# Allophanate hydrolase 2 subunit 1: a two-helix minibinder, residue by residue

The target is allophanate hydrolase 2 subunit 1 from Bacillales, possibly one domain of it.

Target sequence: MHPFDPLSDIALHVVERLKAYMRVIERFLDDHVEEQLVEIPVHYGGKDGPDLIPLAEEKGLTPDEVIELHSSTVYTVAMIGFMPGFPYLEGLPDILASTRLPVPRLKVPAGSVGIGGSQTGLYPFESPGGWRIIGRTDAVLFDVRRNPPARFKMGDRVRFIPVKK

Starting minibinder, the first template: SRERRERRIIEEMLEDALETIRIYKALPERGDPEAEYKIRLAKLTLEPTLFNIARFLVYRARRRRRR

Here is the predicted structure of the unmutated complex.
């Protein structure tokens, strides 16, 4: 039963929104904001990183080797998107690149640290998602009372600091 | 290359947004009382992706004019 074409409404919306965003961006200067180094404490593995062990096994690495590779890299926020304050981080070691889960989770907890394709990133809010989840942070990634509300901005450098709970 | 990396990230972001939309559109069949609200939220996840696509296209055009 298909009383509506779900994709036709999305396509019209996409075209109109793209045109609107392009007009706004073209009228404003591309201002560089001072980049900063953001260090994020991460509890890797266990309940907070349910995919750490399976990912390590798939790659022929120990979980500690995955943590070392992931946390010893300084990443760059390439883009913010998907959900408010979600940073797509570039710099992931190639060996850690991993396809998304074949069956995505209905609820990925806020603070979850994941790997999706060639990117790593963090979920500011609880969401469905298919990224491989290797850890979690208690750091506040988005807070409407802050200015700016998001912890990350394009161009920031990010380092993950393994912690024990 | 930077342009190729940026395009790939936009593609990943779009895939993530579309996945969320697909998941939430299946909720009415599961009897979720919040399904309509969740579908509206999922459509909003497209907005950051659309903004980044637009930004990519504008900056790409600006770089080409500089040569």
């Amino acid at each position: 039963m298909h009383p509506f074409d779900p994709l036709s409404d999305i396509a019209l919306h996409v075209v109109e929104r793209l045109k609107a965003y392009m007009r706004v961006i073209e009228r404003f200067l591309d201002d560089h904001v001072e980049e900063q180094l953001v260090e994020i404490p991460v509890h890797y593995g266990g309940k907070d990183g349910p995919d750490l062990i399976p990912l390590a096994e798939e790659k022929g690495l120990t979980p500690d080797e995955v943590i070392e590779l992931h946390s010893s890299t300084v990443y760059t926020v390439a883009m913010i998107g998907f959900m408010p304050g979600f940073p797509y981080l570039e710099g992931l070691p190639d060996i850690l690149a991993s396809t998304r889960l074949p069956v995505p989770r209905l609820k990925v907890p806020a603070g979850s640290v994941g790997i999706g394709g060639s990117q790593t990133g963090l979920y500011p809010f609880e969401s469905p998602g298919g990224w491989r989840i290797i850890g979690r942070t208690d750091a506040v990634l988005f807070d409407v009372r802050r200015n700016p509300p998001a912890r990350f901005k394009m161009g920031d450098r990010v380092r993950f600091i393994p912690v024990k709970k | 290359s930077r342009e190729r990396r940026e395009r790939r990230i936009i593609e990943e972001m779009l895939e993530d947004a579309l996945e969320t939309i697909r998941i939430y559109k299946a909720l009415p069949e599961r009897g979720d009382p919040e399904a309509e609200y969740k579908i509206r939220l999922a459509k909003l996840t497209l907005e950051p992706t659309l903004f980044n696509i637009a930004r990519f296209l504008v900056y790409r055009a600006r770089r080409r004019r500089r040569r």

Every structure and outcome below was computed, with predicted interface quality standing in for measured affinity.

## The middle of both helices

The first mutant was I9->R + A54->E. Carrying both replacements, the complex with the target was predicted to be far less stable than the template, which stayed in place. In helix 1, I9 had rested against the target's M79, Y88 and Q119; in helix 2, A54 had touched its Y21 and M22. Neither new side chain was placed reliably. Two charges entering largely nonpolar surroundings probably hurt, but the pair cannot be separated.

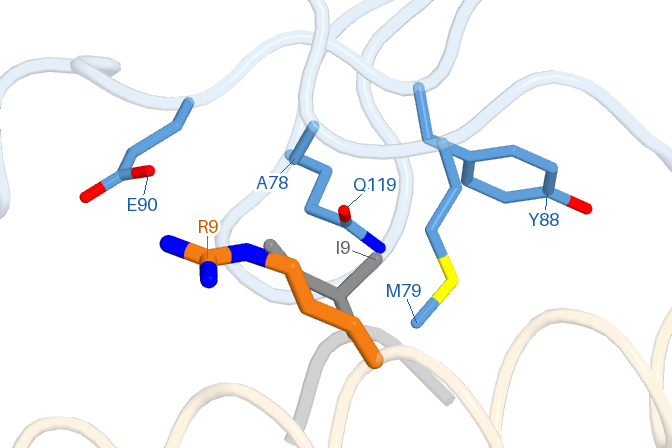
Close-up of I9->R, with the old side chain gray, the new one orange, and the target's A78, M79, Y88, E90 and Q119 blue. Throughout, dashed lines are the polar contacts of just the one model drawn; a bond that most other predictions lack is treated as absent in the text.

Next came M13->S + R30->L. Carrying them, the binder was predicted to bind worse than the template, which was kept. M13, in helix 1, had covered the target's M79, G81, F82 and Y88. S13 kept only Y88 and added a side-chain hydrogen bond to the backbone of the target's F82. R30, also in helix 1, merely grazed the target's L106, and L30 lost even that. A polar side chain probably suits this mostly nonpolar patch poorly.

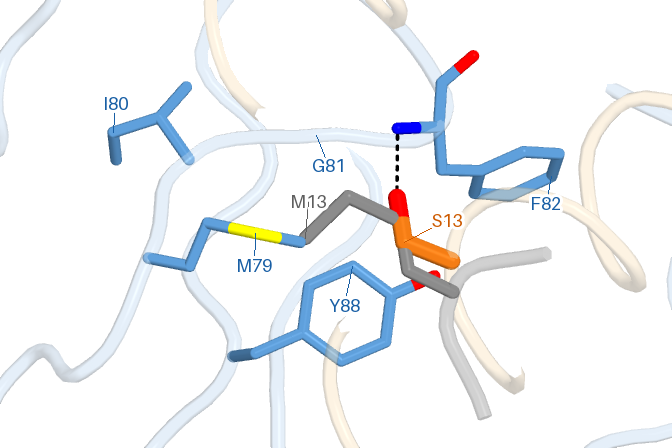
Close-up of M13->S with the target's M79, I80, G81, F82 and Y88.

The entry for I9->L + L50->M listed its predicted effect on binding as unfavorable, so the template did not change. L9 kept all of I9's contacts and added the target's A78. In helix 2, M50 kept the target's V14, R17 and Y21 but lost L18. Elsewhere, the binder's R55 reached the target's I25, and its R62 formed a salt bridge with D31. These contacts do not explain the decline.

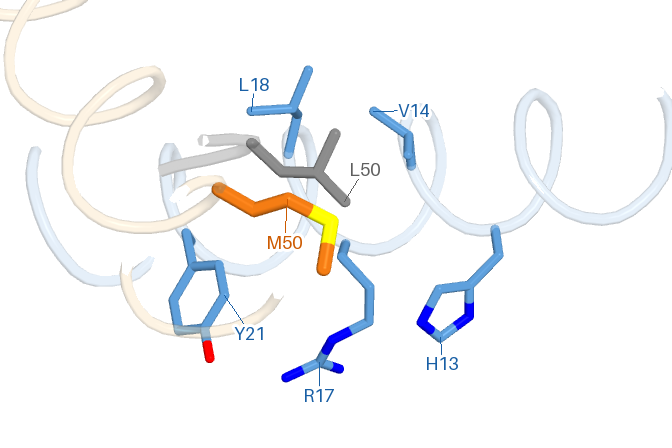
Close-up of L50->M with the target's H13, V14, R17, L18 and Y21.

## Helix 2 and the acidic side of helix 1

Against the target, E36->P + R55->A made for a much worse binder by prediction, and the template stood. Both positions are in helix 2. E36 had no steady contact with the target, while R55 lay against its M154. The mutant's pose was too uncertain to show new contacts. Alanine is much shorter than arginine and uncharged, so lost reach at position 55 may have contributed, alongside any effect of the proline.

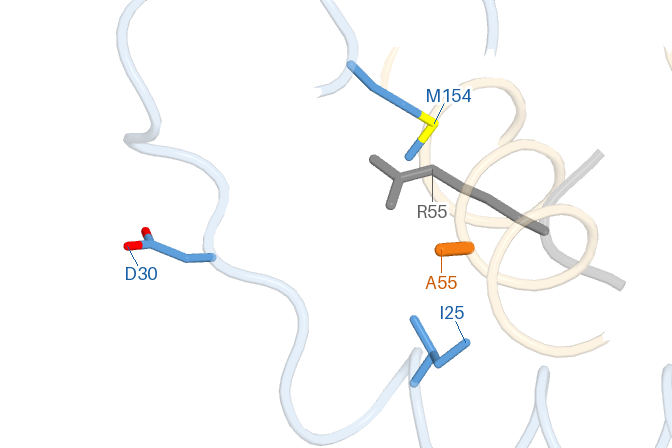
Close-up of R55->A with the target's I25, D30 and M154.

Next we looked at L50->V + R62->N. Predicted call: next to no effect on binding, so the template was retained. V50 met the same four target residues as L50: V14, R17, L18 and Y21. R62, further along helix 2, had only brushed the target's I25, E26 and D30, and N62 held no steady contact. The binder's E47 gained contact with the target's R17. Valine is nonpolar like leucine, which may be why position 50 tolerated it here.

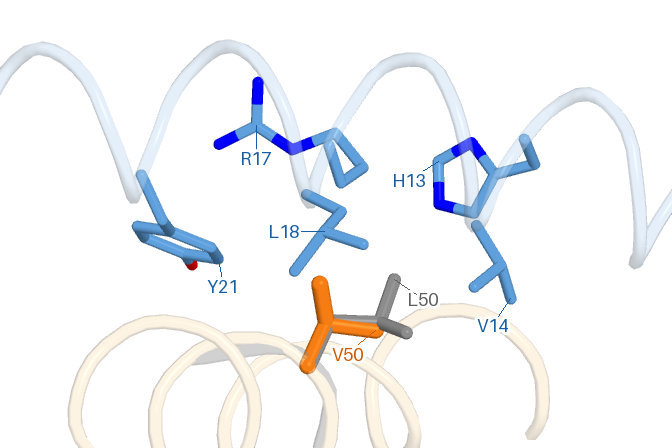
Close-up of L50->V with the target's H13, V14, R17, L18 and Y21.

For the I10->Y + E12->K mutant, the predicted strength of binding shrank greatly, and the template remained. Both residues are in helix 1: I10 had sat against the target's M79 and E12 against its R100. No dependable placement emerged for either new side chain. Lysine brings a positive charge toward the target's positive R100, a likely source of repulsion, though Y10 may share the blame.

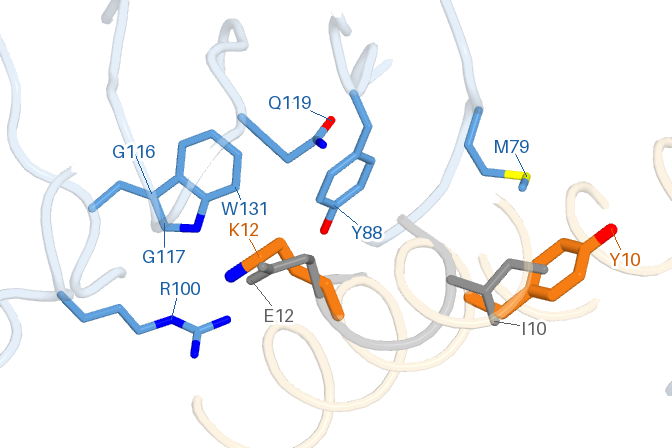
Close-up of I10->Y and E12->K with the target's M79, Y88, R100, G116, G117, Q119 and W131.

Carrying L50->I + Y59->W, the complex was predicted to be less stable than the template, which was not replaced. I50 kept every target contact of L50. In helix 2, Y59 had grazed the target's D30; W59 grazed L29 instead. The binder's R55 gained the target's I25, and its R62 gained a salt bridge with D31 and a side-chain hydrogen bond to the backbone of L29. With so much kept or added, the contacts leave the result unexplained.

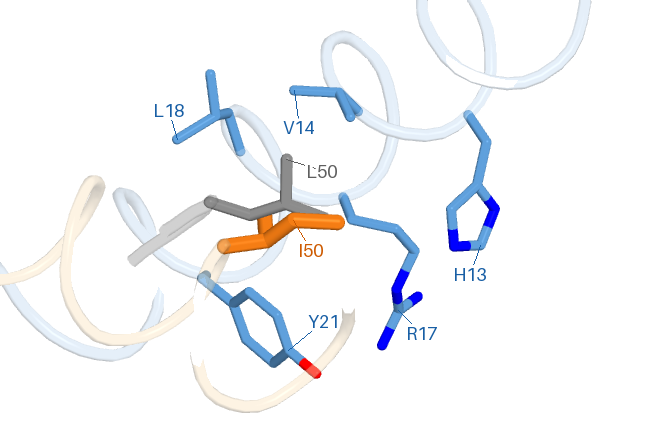
Close-up of L50->I with the target's H13, V14, R17, L18 and Y21.

Carrying M13->N + R55->A, the binder was predicted to bind far worse than the template, which again stayed. The template's M13 covered the target's M79, G81, F82 and Y88, and its R55 touched M154. Neither replacement settled into a trustworthy position. Asparagine, like serine, is polar, which probably fits poorly at position 13, but the loss of R55 came with it.

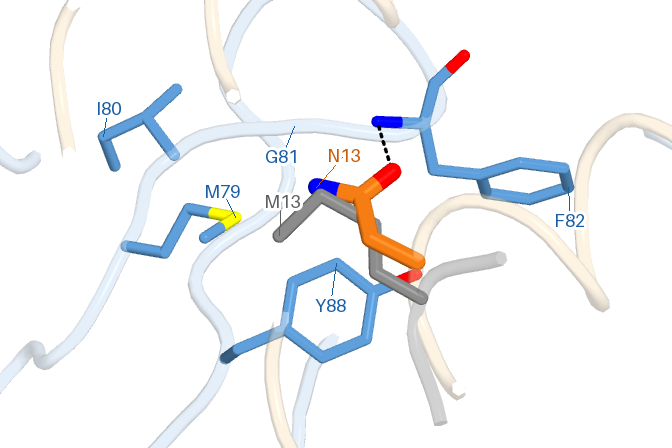
Close-up of M13->N with the target's M79, I80, G81, F82 and Y88.

## Along helix 1, from R8 to Y24

The entry for R8->E + M13->A listed its predicted effect on binding as favorable, and this mutant became the new template. A13 touched only the target's Y88, fewer residues than M13 had. E8 lightly met the target's S118 and Q119, where R8 had held nothing steady. Nearby, I9 reached the target's E90, while E12 gained contact with G116 and a hydrogen bond from its own backbone to R100. I10 lost M79. A small, nonpolar residue may suit position 13, but the credit is shared with R8->E.

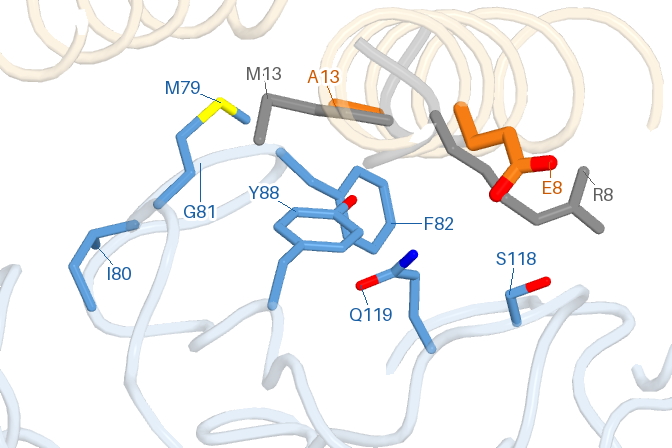
Close-up of R8->E and M13->A with the target's M79, I80, G81, F82, Y88, S118 and Q119.

Against the target, T20->A + A42->R made for a much worse binder by prediction, so the new template held. In helix 1, A20 kept T20's contact with the target's P128 and added F82. Position 42, in helix 2, had no steady contact before or after. However, E12 lost its backbone hydrogen bond to the target's R100 and its contacts with G116 and W131. Those losses may account for the drop; why they followed is unclear.

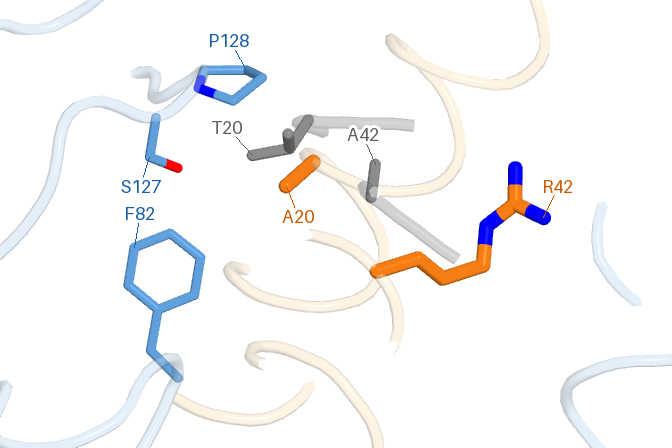
Close-up of T20->A and A42->R with the target's F82, S127 and P128.

Then we looked at D16->E + T49->S. Predicted call: binding strongly reduced, and the template was unchanged. In helix 1, D16 had touched the target's F82, Y88 and W131, with hydrogen bonds to Y88 and W131 and a salt bridge with R100. In helix 2, T49's side chain had hydrogen-bonded to the backbone of the target's F82. The modelled pose was unreliable for both replacements. Glutamate keeps the charge but is longer, so it may not fit this crowded spot; T49->S could also have contributed.

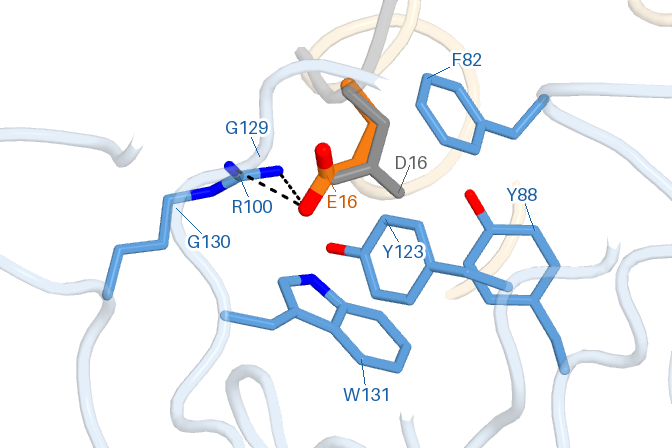
Close-up of D16->E with the target's F82, Y88, R100, Y123, G129, G130 and W131.

For the T20->E + Y24->E mutant, the predicted strength of binding shrank, and the template carried on. Both positions are in helix 1 and faced the target's P128. E20 kept that contact, while E24 only skimmed it. Small gains appeared elsewhere, A13 to the target's M79 and V58 to its L29. Swapping an aromatic ring for a charge beside a proline was probably a poor exchange.

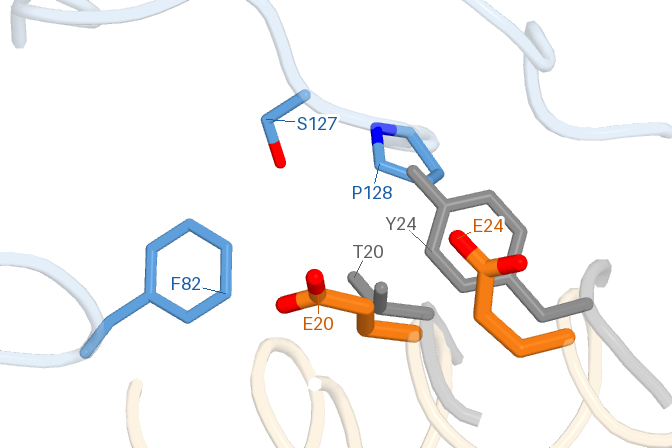
Close-up of T20->E and Y24->E with the target's F82, S127 and P128.

## The inner face of helix 2, and position 23

Carrying A54->Y + R55->M, the complex was predicted to be far less stable than the template, which was kept. A54 had touched the target's Y21 and M22, and R55 its I25 and M154. The model gave no clear position for Y54 or M55. Tyrosine is far bulkier than alanine and may have been too large for the space, but losing R55's charge could matter as well.

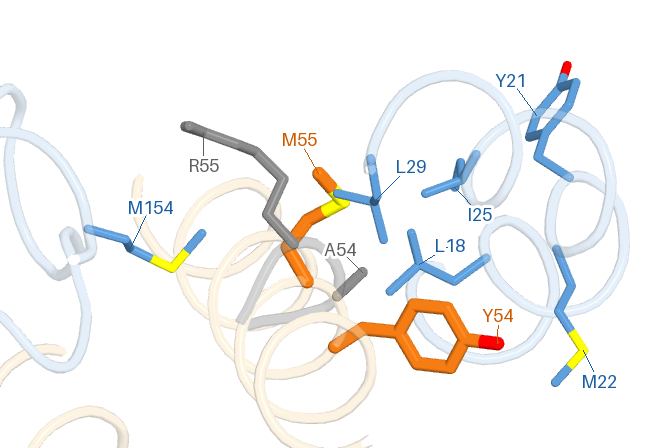
Close-up of A54->Y and R55->M with the target's L18, Y21, M22, I25, L29 and M154.

Carrying F51->L + N52->R, the binder was predicted to bind far worse than the template, which stayed. F51 had rested against the target's Y21 and I25. N52 had touched its I80 and G81, with a side-chain hydrogen bond to the backbone of I80. Neither new contact set could be read with confidence. Arginine is larger than asparagine and charged, so it may have disturbed this close contact.

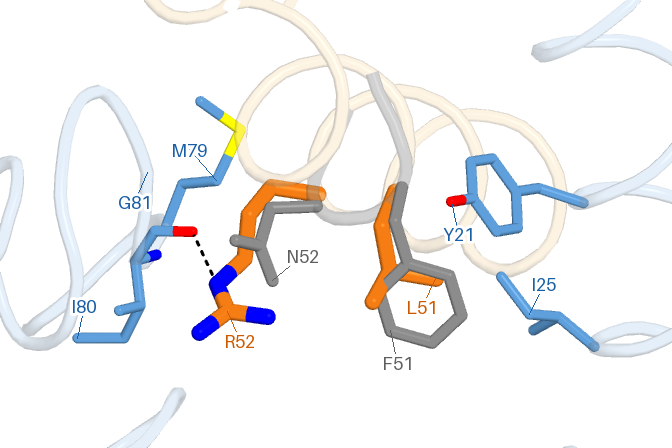
Close-up of F51->L and N52->R with the target's Y21, I25, M79, I80 and G81.

The entry for I23->L + F51->L listed its predicted effect on binding as close to null, so the template was not replaced. In helix 1, L23 kept the target's P104 and P128 and added L106. L51 kept Y21 and I25, and the binder's Y59 gained a hydrogen bond to the target's E35. Both positions stayed nonpolar, which may be why little changed. The result also shifts suspicion for the previous mutant toward N52->R, without proving it.

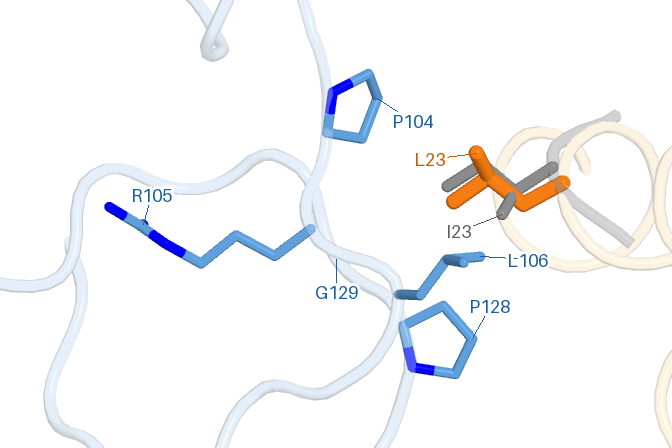
Close-up of I23->L with the target's P104, R105, L106, P128 and G129.

Against the target, A54->V + F56->I made for a worse binder by prediction, and the template stood. V54 kept the target's Y21 and M22 and added L18 and I25. I56 kept M79 but lost the A78 contact of F56. The binder's R5 gained a salt bridge with the target's E90, and K25 and K43 each gained one with D9. In exchange, I9 lost E90, E12 lost G116 and I53 lost L18. Losing the aromatic ring at position 56 may have cost more than these gains returned.

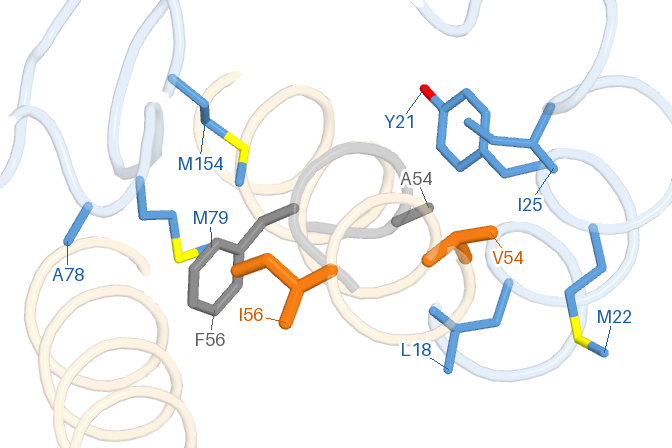
Close-up of A54->V and F56->I with the target's L18, Y21, M22, I25, A78, M79 and M154.

Next we looked at I23->V + A54->L. Predicted call: enhanced binding, and the mutant became the template. V23 kept the target's P104 and P128 and added L106; L54 kept Y21 and M22 and added I25. The binder's Y24 and L27 also reached L106, and A13 reached M79. L50 lost L18 and Y21, and I53 lost L18. Leucine's larger nonpolar side chain probably suits the groove near I25, though V23 arrived with it.

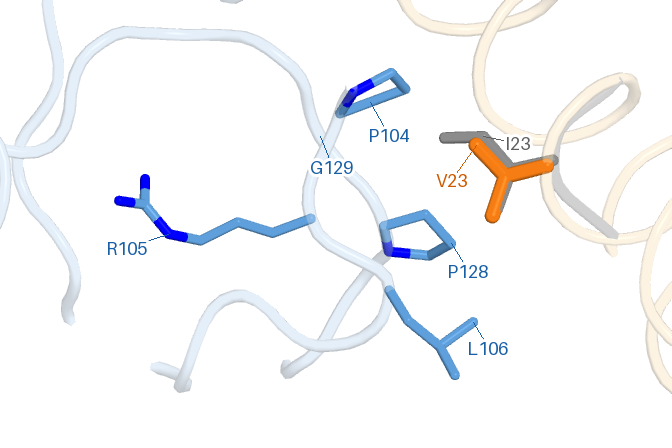
Close-up of I23->V with the target's P104, R105, L106, P128 and G129.

## The whole interface

That last mutant was the best design overall, predicted to bind far better than the start, with a confidently modelled interface. It carries R8->E, M13->A, I23->V and A54->L.

Final minibinder: SRERREREIIEEALEDALETIRVYKALPERGDPEAEYKIRLAKLTLEPTLFNILRFLVYRARRRRRR

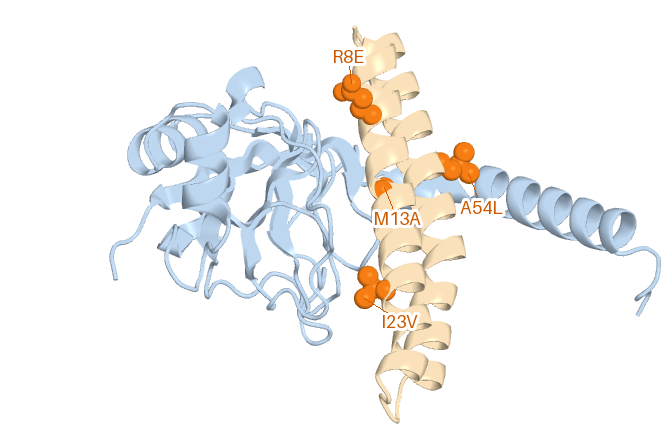
The whole final complex, with the target pale blue, the binder pale orange, and the side chains that differ from the start as orange spheres.

## What this target wants from a binder

The predictions favor a helix 1 that sets nonpolar residues beside acids. Position 9 should stay nonpolar against the target's M79 and Y88. Position 13 favors small and nonpolar over polar. E12 and D16 face the target's R100, so negative charge belongs there, and even D16->E came with a large predicted loss. Further along, V23, Y24 and L27 meet P104, L106 and P128, where nonpolar and aromatic side chains look best. T20 is best left alone, since both mutants that changed it fell.

In helix 2, position 54 favors leucine near the target's Y21, M22 and I25; glutamate, tyrosine and valine all appeared in losing pairs. R55 deserves protection, because all three mutants that replaced it fell far. N52 and F56 are also safer kept, while position 51 accepted leucine in one neutral pair. Position 50 tolerated valine, but the pairs with methionine or isoleucine fell for unclear reasons.

Around this core, the final model pairs E47 with the target's R17, and R60, R62, R63 and R66 with its acids E26, D31, E35 and E90. The neutral pair containing R62->N suggests that not every one of these arginines is essential. The main things to avoid are positive charge near R100, polar or charged side chains in the nonpolar patches, and excess bulk at position 54. Because every mutant carried two replacements, these remain predicted preferences, not isolated effects.